Methionine sulfoxide reductase MsrA, the enzyme that repairs oxidized methionine, asks a binder to deal with greasy and polar surfaces side by side. Its helices present aromatic rings and aliphatic side chains among charged ones, while the adjoining loops carry acids, an amide and a hydroxyl. A binder has to cover the nonpolar surface without leaving polar groups stripped of water and unpaired.

The target sequence is: MTKQQKTEKAYLAAGCFWGIEEAFRKLPGVVETRVGYAGGHAKNPTYEDVCSDQTGHAETVEITFDPVKITFEEILKKFWQIHDPTTPNRQGTDVGSQYRSVIFYLSEEQKQKALKLKEEQEERELFSAPMVTEISSLKPQDFYPAEEYHQQYLAKKGAAVCH

The starting binder is a nanobody with this sequence: QVQLVESGGGSVQAGGSLRLSCAASGVTRPFQIMGWFRQAPGKQREFVAAIYSSGILKYYADSVKGRFTITRDNAKNTMYLQMDSLKPEDTAVYYCNADQIDRSGKPLEYWGQGTQVTVSS

Predicted complex (target, then binder):
């Protein structure tokens, strides 16, 4: 029986996108990742624009995955494991709205899954403060890819050193 | 301006432990990544471990998983590598590495001078 590959997309913000991309890029069932900006009002922002903290954009990873191999819920479980979701407009030493925790949903189904899993994470009481992860809609055209040198940054860094 | 200085290297018997430190000075913007690389004589420099700005997201080379632990103290601009269960194959010069993004979005990369680790059988 021939497997038919259909993909789904997830858009997640959890601080600096260099490390976040690598975590998902290596995850079985993920077929492609891109880093960029989403959630703000400025079109085609530069990194400098985003750093001004006046665009409303978050550093965001676009994750393309095969839902037969990995579910949206499993992607969100990874998301909670790799960052601190309790710090408004910050991730560690990275301060600014660009580093905020966001789940961008593309459908009502994704929205409901995100809301349910956030509630389940809060019930587990794994964090010392309330989770502040924003759950917001996104149209794919309102995701703005970052410059090519940001794409797969850690993977490229490892490859350059090894050869 | 930015300067990375490693310390904690030395000689130890196989099965022993060492703790490396990397102190950063001249830092005006946070590092998005800090990490350790190593180079044994006659071999290419290889990745050992990396830690991101939150201190939560960490990566390890397969050869060191379960034996090495990377941590960072952002208040002191210092990163650590705890090396346990050391093997002769871990003998190398260990280099501190850190990356930041400047205001224009350009990646900037910094390296320390390296510290020697020698594990004898």
């Amino acid at each position: 029986m021939t497997k038919q590959q259909k993909t789904e997309k997830a858009y997640l913000a959890a601080g600096c996108f260099w490390g976040i991309e690598e975590a998902f890029r290596k995850l079985p069932g993920v077929v492609e990742t891109r880093v960029g900006y989403a959630g703000g009002h400025a079109k085609n922002p530069t990194y400098e624009d985003v750093c001004s903290d006046q665009t409303g954009h978050a550093e965001t990873v676009e994750i393309t995955f095969d839902p037969v191999k990995i579910t949206f819920e499993e992607i969100l479980k990874k998301f909670w494991q790799i960052h601190d979701p309790t710090t408004p407009n910050r991730q560690g030493t990275d301060v600014g709205s660009q580093y905020r925790s966001v789940i961008f949903y593309l459908s009502e189904e994704q929205k409901q899954k995100a809301l349910k899993l956030k509630e389940e994470q809060e019930e587990r009481e794994l964090f010392s403060a309330p989770m502040v992860t924003e759950i917001s809609s996104l149209k794919p055209q309102d995701f703005y890819p970052a410059e090519e040198y940001h794409q797969q940054y850690l993977a490229k860094k490892g490859a350059a050193v090894c050869h | 301006q930015v300067q990375l200085v490693e310390s904690g290297g030395g000689s130890v018997q196989a099965g022993g432990s060492l703790r490396l430190s990397c102190a950063a000075s001249g830092v005006t913007r946070p590092f998005q990544i800090m990490g350790w690389f190593r180079q044994a004589p006659g071999k290419q420099r290889e990745f050992v471990a990396a830690i991101y700005s939150s201190g939560i997201l960490k990566y390890y080379a397969d050869s060191v998983k379960g034996r090495f632990t990377i941590t960072r103290d952002n208040a002191k601009n210092t990163m650590y590598l705890q090396m346990d269960s050391l093997k002769p194959e871990d003998t190398a010069v260990y280099y501190c590495n850190a990356d930041q993004i400047d205001r224009s979005g350009k990646p900037l990369e910094y390296w320390g001078q390296g510290t020697q680790v020698t594990v004898s059988s």

Every structure here is predicted, and each verdict on binding is computed from those models, not measured. Residues are numbered sequentially along each chain, not by an antibody scheme.

In the starting design, which is the first lead, CDR1 reaches the target's Trp18 and the loop around Asp94. CDR2 lies across target Gly19, Ile20 and Ile82, and CDR3 meets the helix bearing Tyr149, Tyr153 and Lys157.

The first mutant combines Y52R and L57Y in CDR2, and predicted binding is greatly reduced. In the lead, binder Tyr52 rests against target Trp18, Gly19 and Leu154, while binder Leu57 covers Gly19, Ile20 and Ile82. The mutant cannot be placed reliably on the target. A charge and a bulkier ring may both suit this nonpolar patch poorly, but their effects cannot be separated.

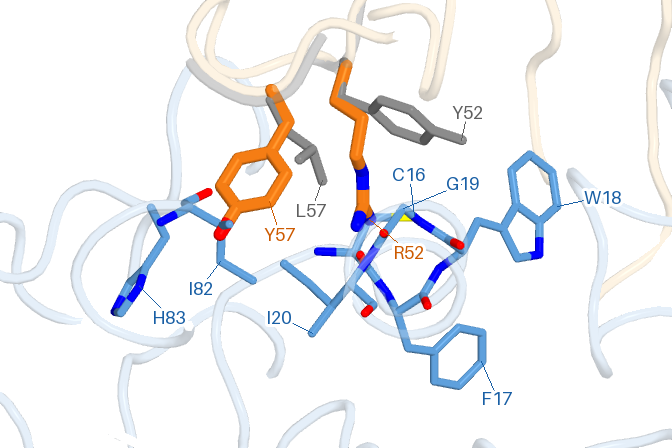
Y52R and L57Y are laid onto the earlier design's pose, with old side chains in gray, new ones in orange, and target residues including Trp18, Gly19, Ile20 and Ile82 in blue. These views use one predicted model apiece and draw its polar contacts as dashes; only those that persist from model to model count as bonds in the text.

Q32Y, in CDR1, is expected to hurt. The binder's glutamine contacts target Cys16 and Trp18 and hydrogen bonds to Asp94. Tyrosine still touches these residues but makes its hydrogen bonds with target Tyr47 and Tyr99. The new partners apparently fail to compensate for covering the Asp94 carboxylate without bonding to it.

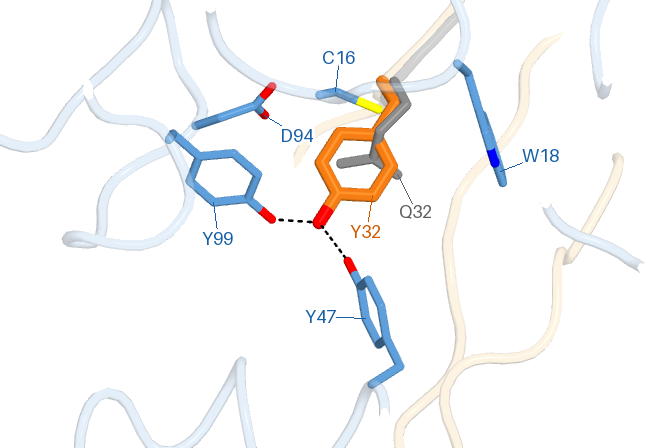
Q32Y is shown with target Cys16, Trp18, Tyr47, Asp94 and Tyr99.

With L57Q alone, predicted affinity decreases sharply. Glutamine keeps the leucine's contact with target Ile82 but gives up Gly19 and Ile20. Binder Tyr59 also loses target Glu22 and Leu154, although binder Ile33 picks up the latter. A polar amide is probably a poor cover for this hydrophobic spot, and the disturbance seems to spread along CDR2.

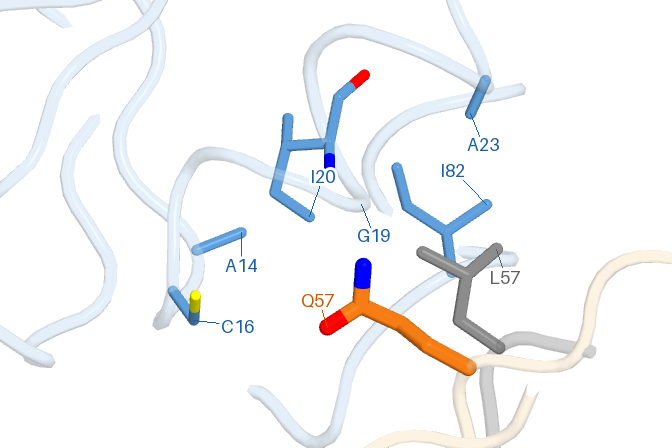
L57Q is shown among target Cys16, Gly19, Ile20, Ala23 and Ile82.

S54G, also in CDR2, is predicted to be neutral. Serine lies against target Gln91, whereas glycine only grazes Gly92. Removing the side chain has no evident cost, which suggests that the serine contributes little.

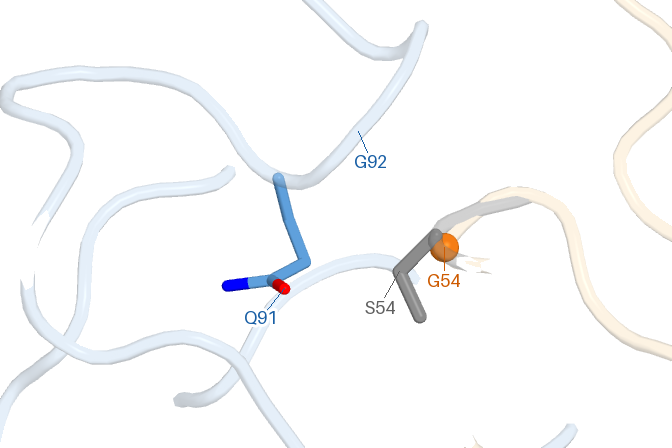
S54G appears beside target Gln91 and Gly92.

The mutant carrying I56N in CDR2 and R103N in CDR3 is expected to be a weaker binder. Binder Ile56 sits against target Ile82, His83 and Asp84, and asparagine finds no lasting contact there. Binder position 103 only brushes target Glu48 with either side chain. The lost isoleucine packing is therefore the likelier cause, though neither change is tested alone.

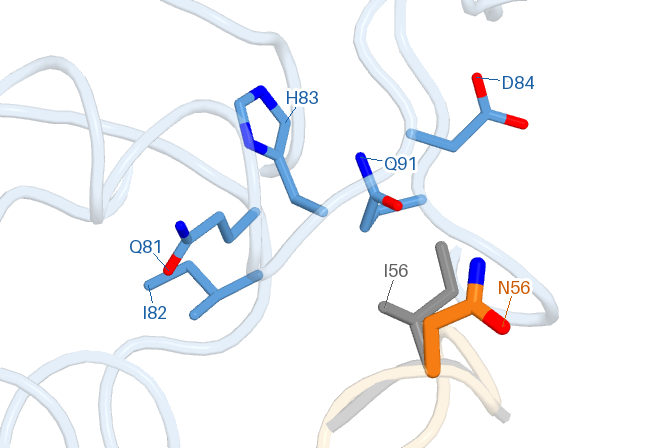
I56N is drawn with target Gln81, Ile82, His83, Asp84 and Gln91.

Pairing Y52K with D102V in CDR3 is predicted to be strongly deleterious. The model yields no dependable arrangement for this complex. In the lead, binder Asp102 hardly reaches target Tyr47, whereas Tyr52 is seated against target Trp18, Gly19 and Leu154. As with the earlier arginine, suspicion falls on exchanging that ring for a positive charge, which is costly to bury.

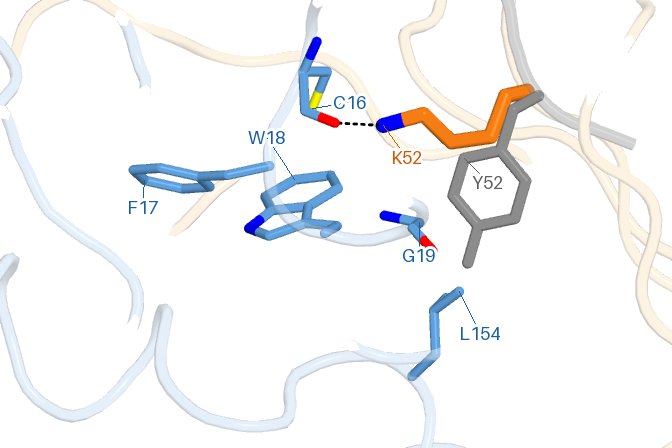
Y52K is shown with target Cys16, Phe17, Trp18, Gly19 and Leu154.

P30R in CDR1 and N97M in CDR3 together greatly reduce predicted binding. Arginine trades the proline's contact with target Thr93 for a salt bridge to Asp94 and a hydrogen bond to Tyr99, while binder Gln32 loses its own bond to Asp94. Methionine touches target Lys157 but lacks the asparagine's hydrogen bond to it. Either lost bond, or a more flexible CDR1, could be responsible; a new salt bridge does not guarantee a net gain.

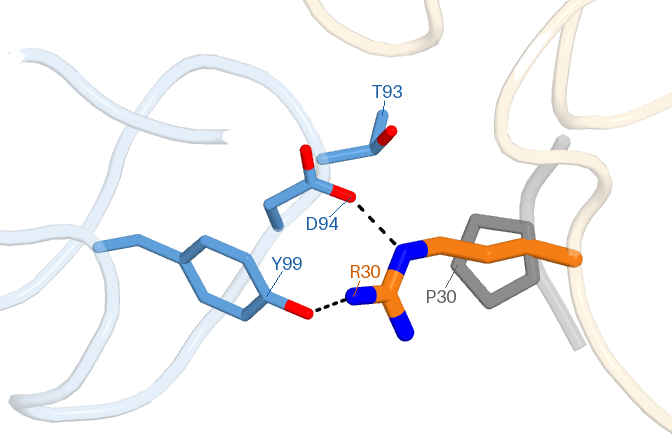
P30R appears with target Thr93, Asp94 and Tyr99.

S54V leaves predicted binding essentially unchanged. Valine retains the contact with target Gln91 and adds Gly92. A little more nonpolar surface against this polar loop seems to offer no advantage.

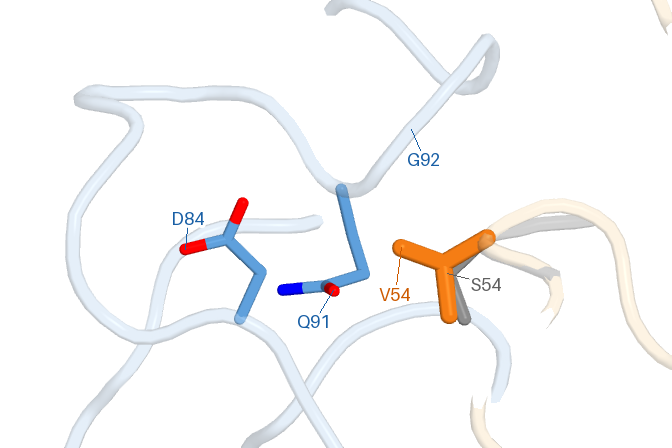
S54V is drawn beside target Asp84, Gln91 and Gly92.

At the neighboring CDR2 position, S53L decreases predicted affinity. The serine hydroxyl hydrogen bonds to target Asp94, while leucine can only lean against it. Binder Pro30 and Asn74 also lose target Thr93, and binder Ser54 loses Gln91. The larger side chain plausibly both deprives the acid of a partner and holds the binder away from this loop.

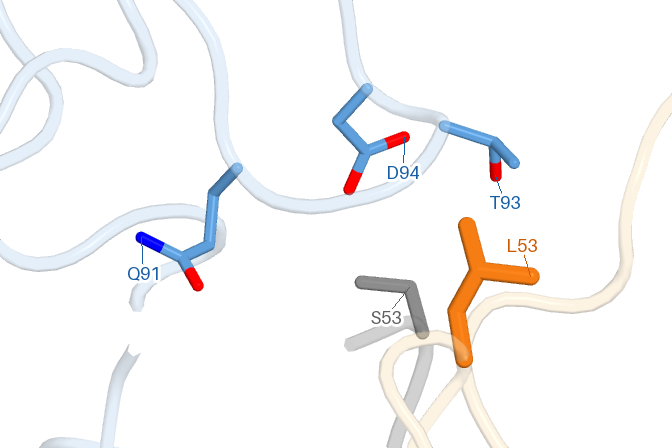
S53L is shown with target Gln91, Thr93 and Asp94.

Y52H combined with L57D is expected to hurt. The binder adopts a different pose, in which these positions leave the patch around target Gly19. Its His52 now meets target Glu48 and hydrogen bonds to Tyr149, and its Asp57 lies against target Tyr47 and Cys51. The more polar pair probably no longer suits the original patch, though the shift prevents a residue-by-residue comparison.

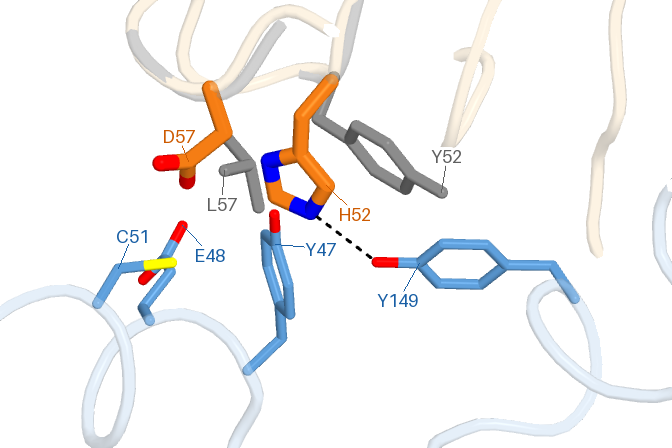
Y52H and L57D are shown with the old binder laid onto the new pose, near target Tyr47, Glu48, Cys51 and Tyr149.

With S54N, predicted binding is improved. Asparagine keeps the contact with target Gln91 and adds a hydrogen bond to the backbone of Ile82. Binder Tyr52 also gains contact with target Cys16 and bonds to its backbone. Since glycine and valine are neutral here, the benefit likely comes from an amide that reaches a backbone partner unavailable to the shorter residues. This mutant replaces the starting design as the current lead.

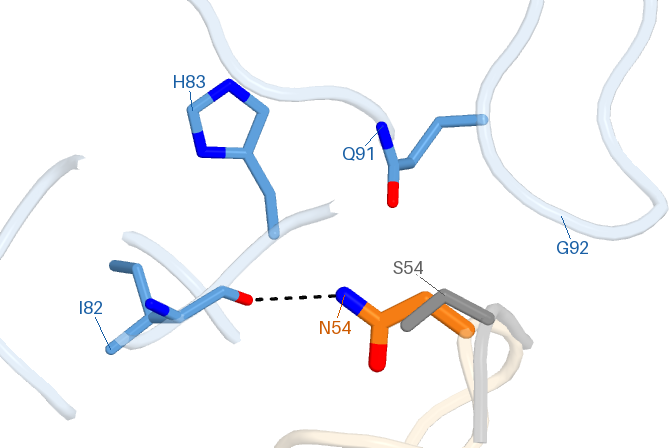
S54N is drawn with target Ile82, His83, Gln91 and Gly92.

K106R, in CDR3, is expected to make no real difference. Lysine rests on target Tyr149, which arginine only skims, and binder Gln44 in the framework gains contact with target His163. The positive charge is preserved, and close packing at this position seems to matter little. The current lead keeps its lysine.

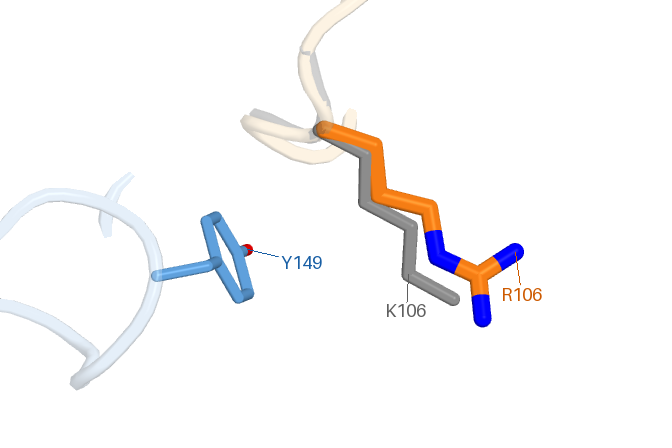
K106R appears beside target Tyr149.

P107W, one step further along CDR3, is expected to give a much weaker binder. Proline nestles among target Trp18, Tyr149 and Tyr153, and with tryptophan no trustworthy binding mode emerges. Proline's compact ring sits well against aromatic faces and restrains the backbone, so an indole may overfill the space, alter the loop, or both.

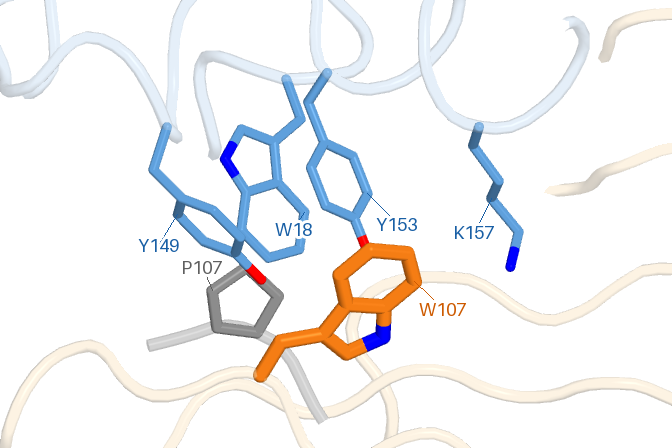
P107W is shown among target Trp18, Tyr149, Tyr153 and Lys157.

I33V in CDR1 together with Y52F is predicted to be beneficial. In the current lead, binder Ile33 touches target Trp18, Tyr153 and Leu154; valine keeps only Trp18. Phenylalanine gives up the tyrosine's contact and backbone hydrogen bond with target Cys16, stays on Gly19, and takes up Trp18 and Leu154. Elsewhere, binder Ser53 gains a bond to the backbone of target Gln91, and binder Arg45 meets target Val161. A smaller neighbor may let the purely nonpolar ring settle better, but neither change can be credited alone. Both join S54N in the current lead.

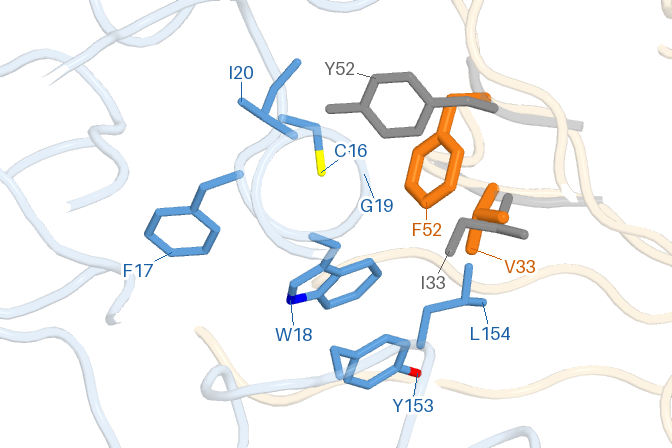
I33V and Y52F are drawn with target Cys16, Trp18, Gly19, Tyr153 and Leu154.

When K106R is made on this lead, predicted affinity again holds steady. This time arginine maintains the contact with target Tyr149. In the binder's framework, Phe47 gains target Gly158, while Phe37 and Arg45 lose target Val161. These shifts may be minor or may cancel, and the change is not kept.

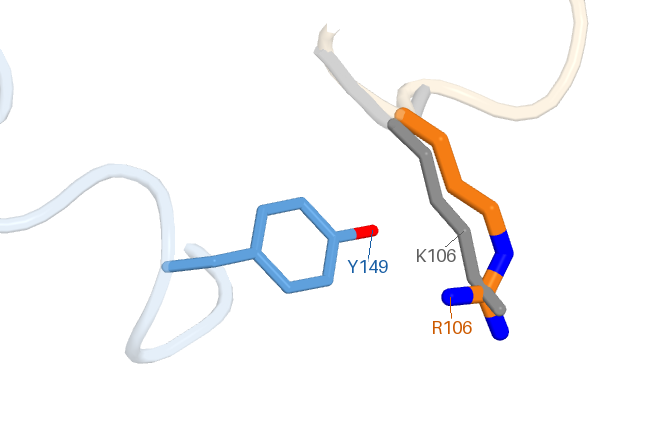
K106R is shown with target Tyr149.

F52L and Y59V, both in CDR2, are expected to hurt severely. Leucine touches only target Gly19, losing Trp18 and Leu154. Binder Tyr59 hydrogen bonds to the backbone of target Gly19 and Ala23 and lies along Glu22, Ala23 and Leu154, whereas valine retains just Glu22. The smaller aliphatic residues appear unable to span these helices as the rings do, though each one's share of the loss is unknown.

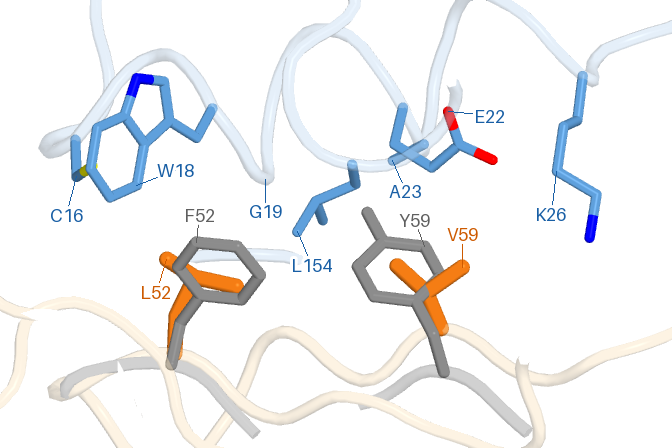
F52L and Y59V appear with target Trp18, Gly19, Glu22, Ala23 and Leu154.

P30V in CDR1 with D99P in CDR3 is predicted to be neutral. Valine keeps the contact with target Thr93. Proline forfeits the aspartate's hydrogen bond to target Tyr153 and salt bridge to Lys157, but lies against Tyr153 and Trp18. Binder Gln32 and Pro107 lose Trp18, with Gln32 gaining contact with target Asp94 and a bond to Tyr99, and binder Ser53 switches a hydrogen bond from target Gln91 to Thr93. New packing may offset the lost polar interactions, but the contacts do not settle this. Neither change is carried forward.

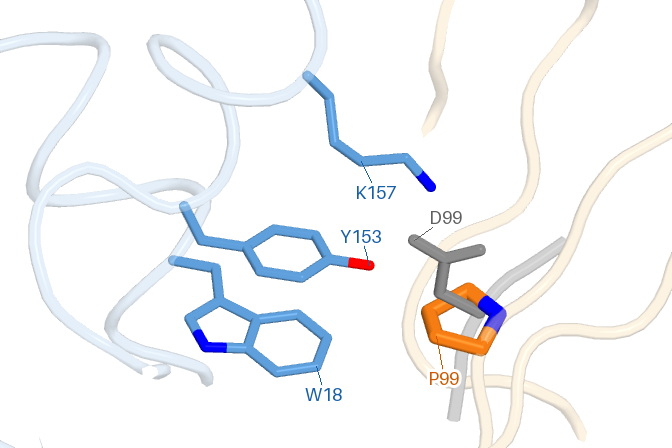
D99P is drawn with target Trp18, Tyr153 and Lys157.

The best design overall carries I33V, Y52F and S54N. Its interface is modelled with confidence, and it is expected to be a much stronger binder than the starting nanobody.

Its sequence is: QVQLVESGGGSVQAGGSLRLSCAASGVTRPFQVMGWFRQAPGKQREFVAAIFSNGILKYYADSVKGRFTITRDNAKNTMYLQMDSLKPEDTAVYYCNADQIDRSGKPLEYWGQGTQVTVSS

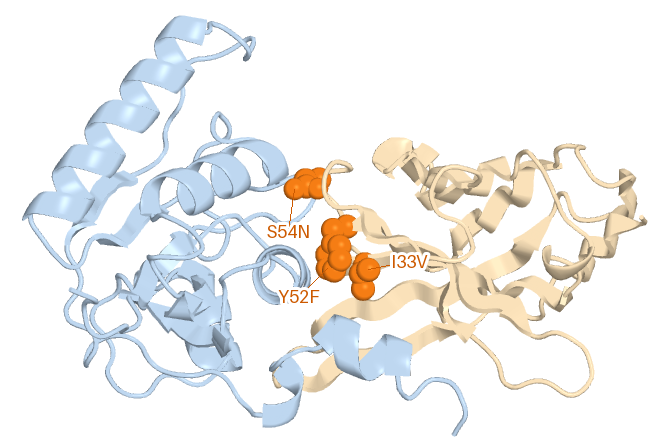
The whole final complex is shown with the target in pale blue, the binder in pale orange, and the I33V, Y52F and S54N side chains as orange spheres.

The predictions favor a binder that covers the target's Trp18, Gly19, Ile20, Ile82 and Leu154 with well-fitted hydrophobic side chains, mostly from CDR2. Leucine at binder position 57 has direct support. Paired changes point to an uncharged aromatic ring at 52, best as phenylalanine alongside Val33, and to keeping Ile56 and Tyr59. In CDR3, compact Pro107 is preferred to a bulky tryptophan against the target's aromatic cluster.

Around that core, the models favor modestly sized hydrogen-bonding residues: binder Gln32 and Ser53 for target Asp94, and binder Asn54 for target Gln91 and the backbone of Ile82. Binder position 106 accepts lysine or arginine, and Val30 with Pro99 is tolerated, so the salt bridge from position 99 appears dispensable in that setting. The predictions argue against putting charged or strongly polar side chains on the hydrophobic patch, shrinking the rings at 52 and 59 together, and replacing the partners of target Asp94 with bulkier residues that cover it without bonding to it.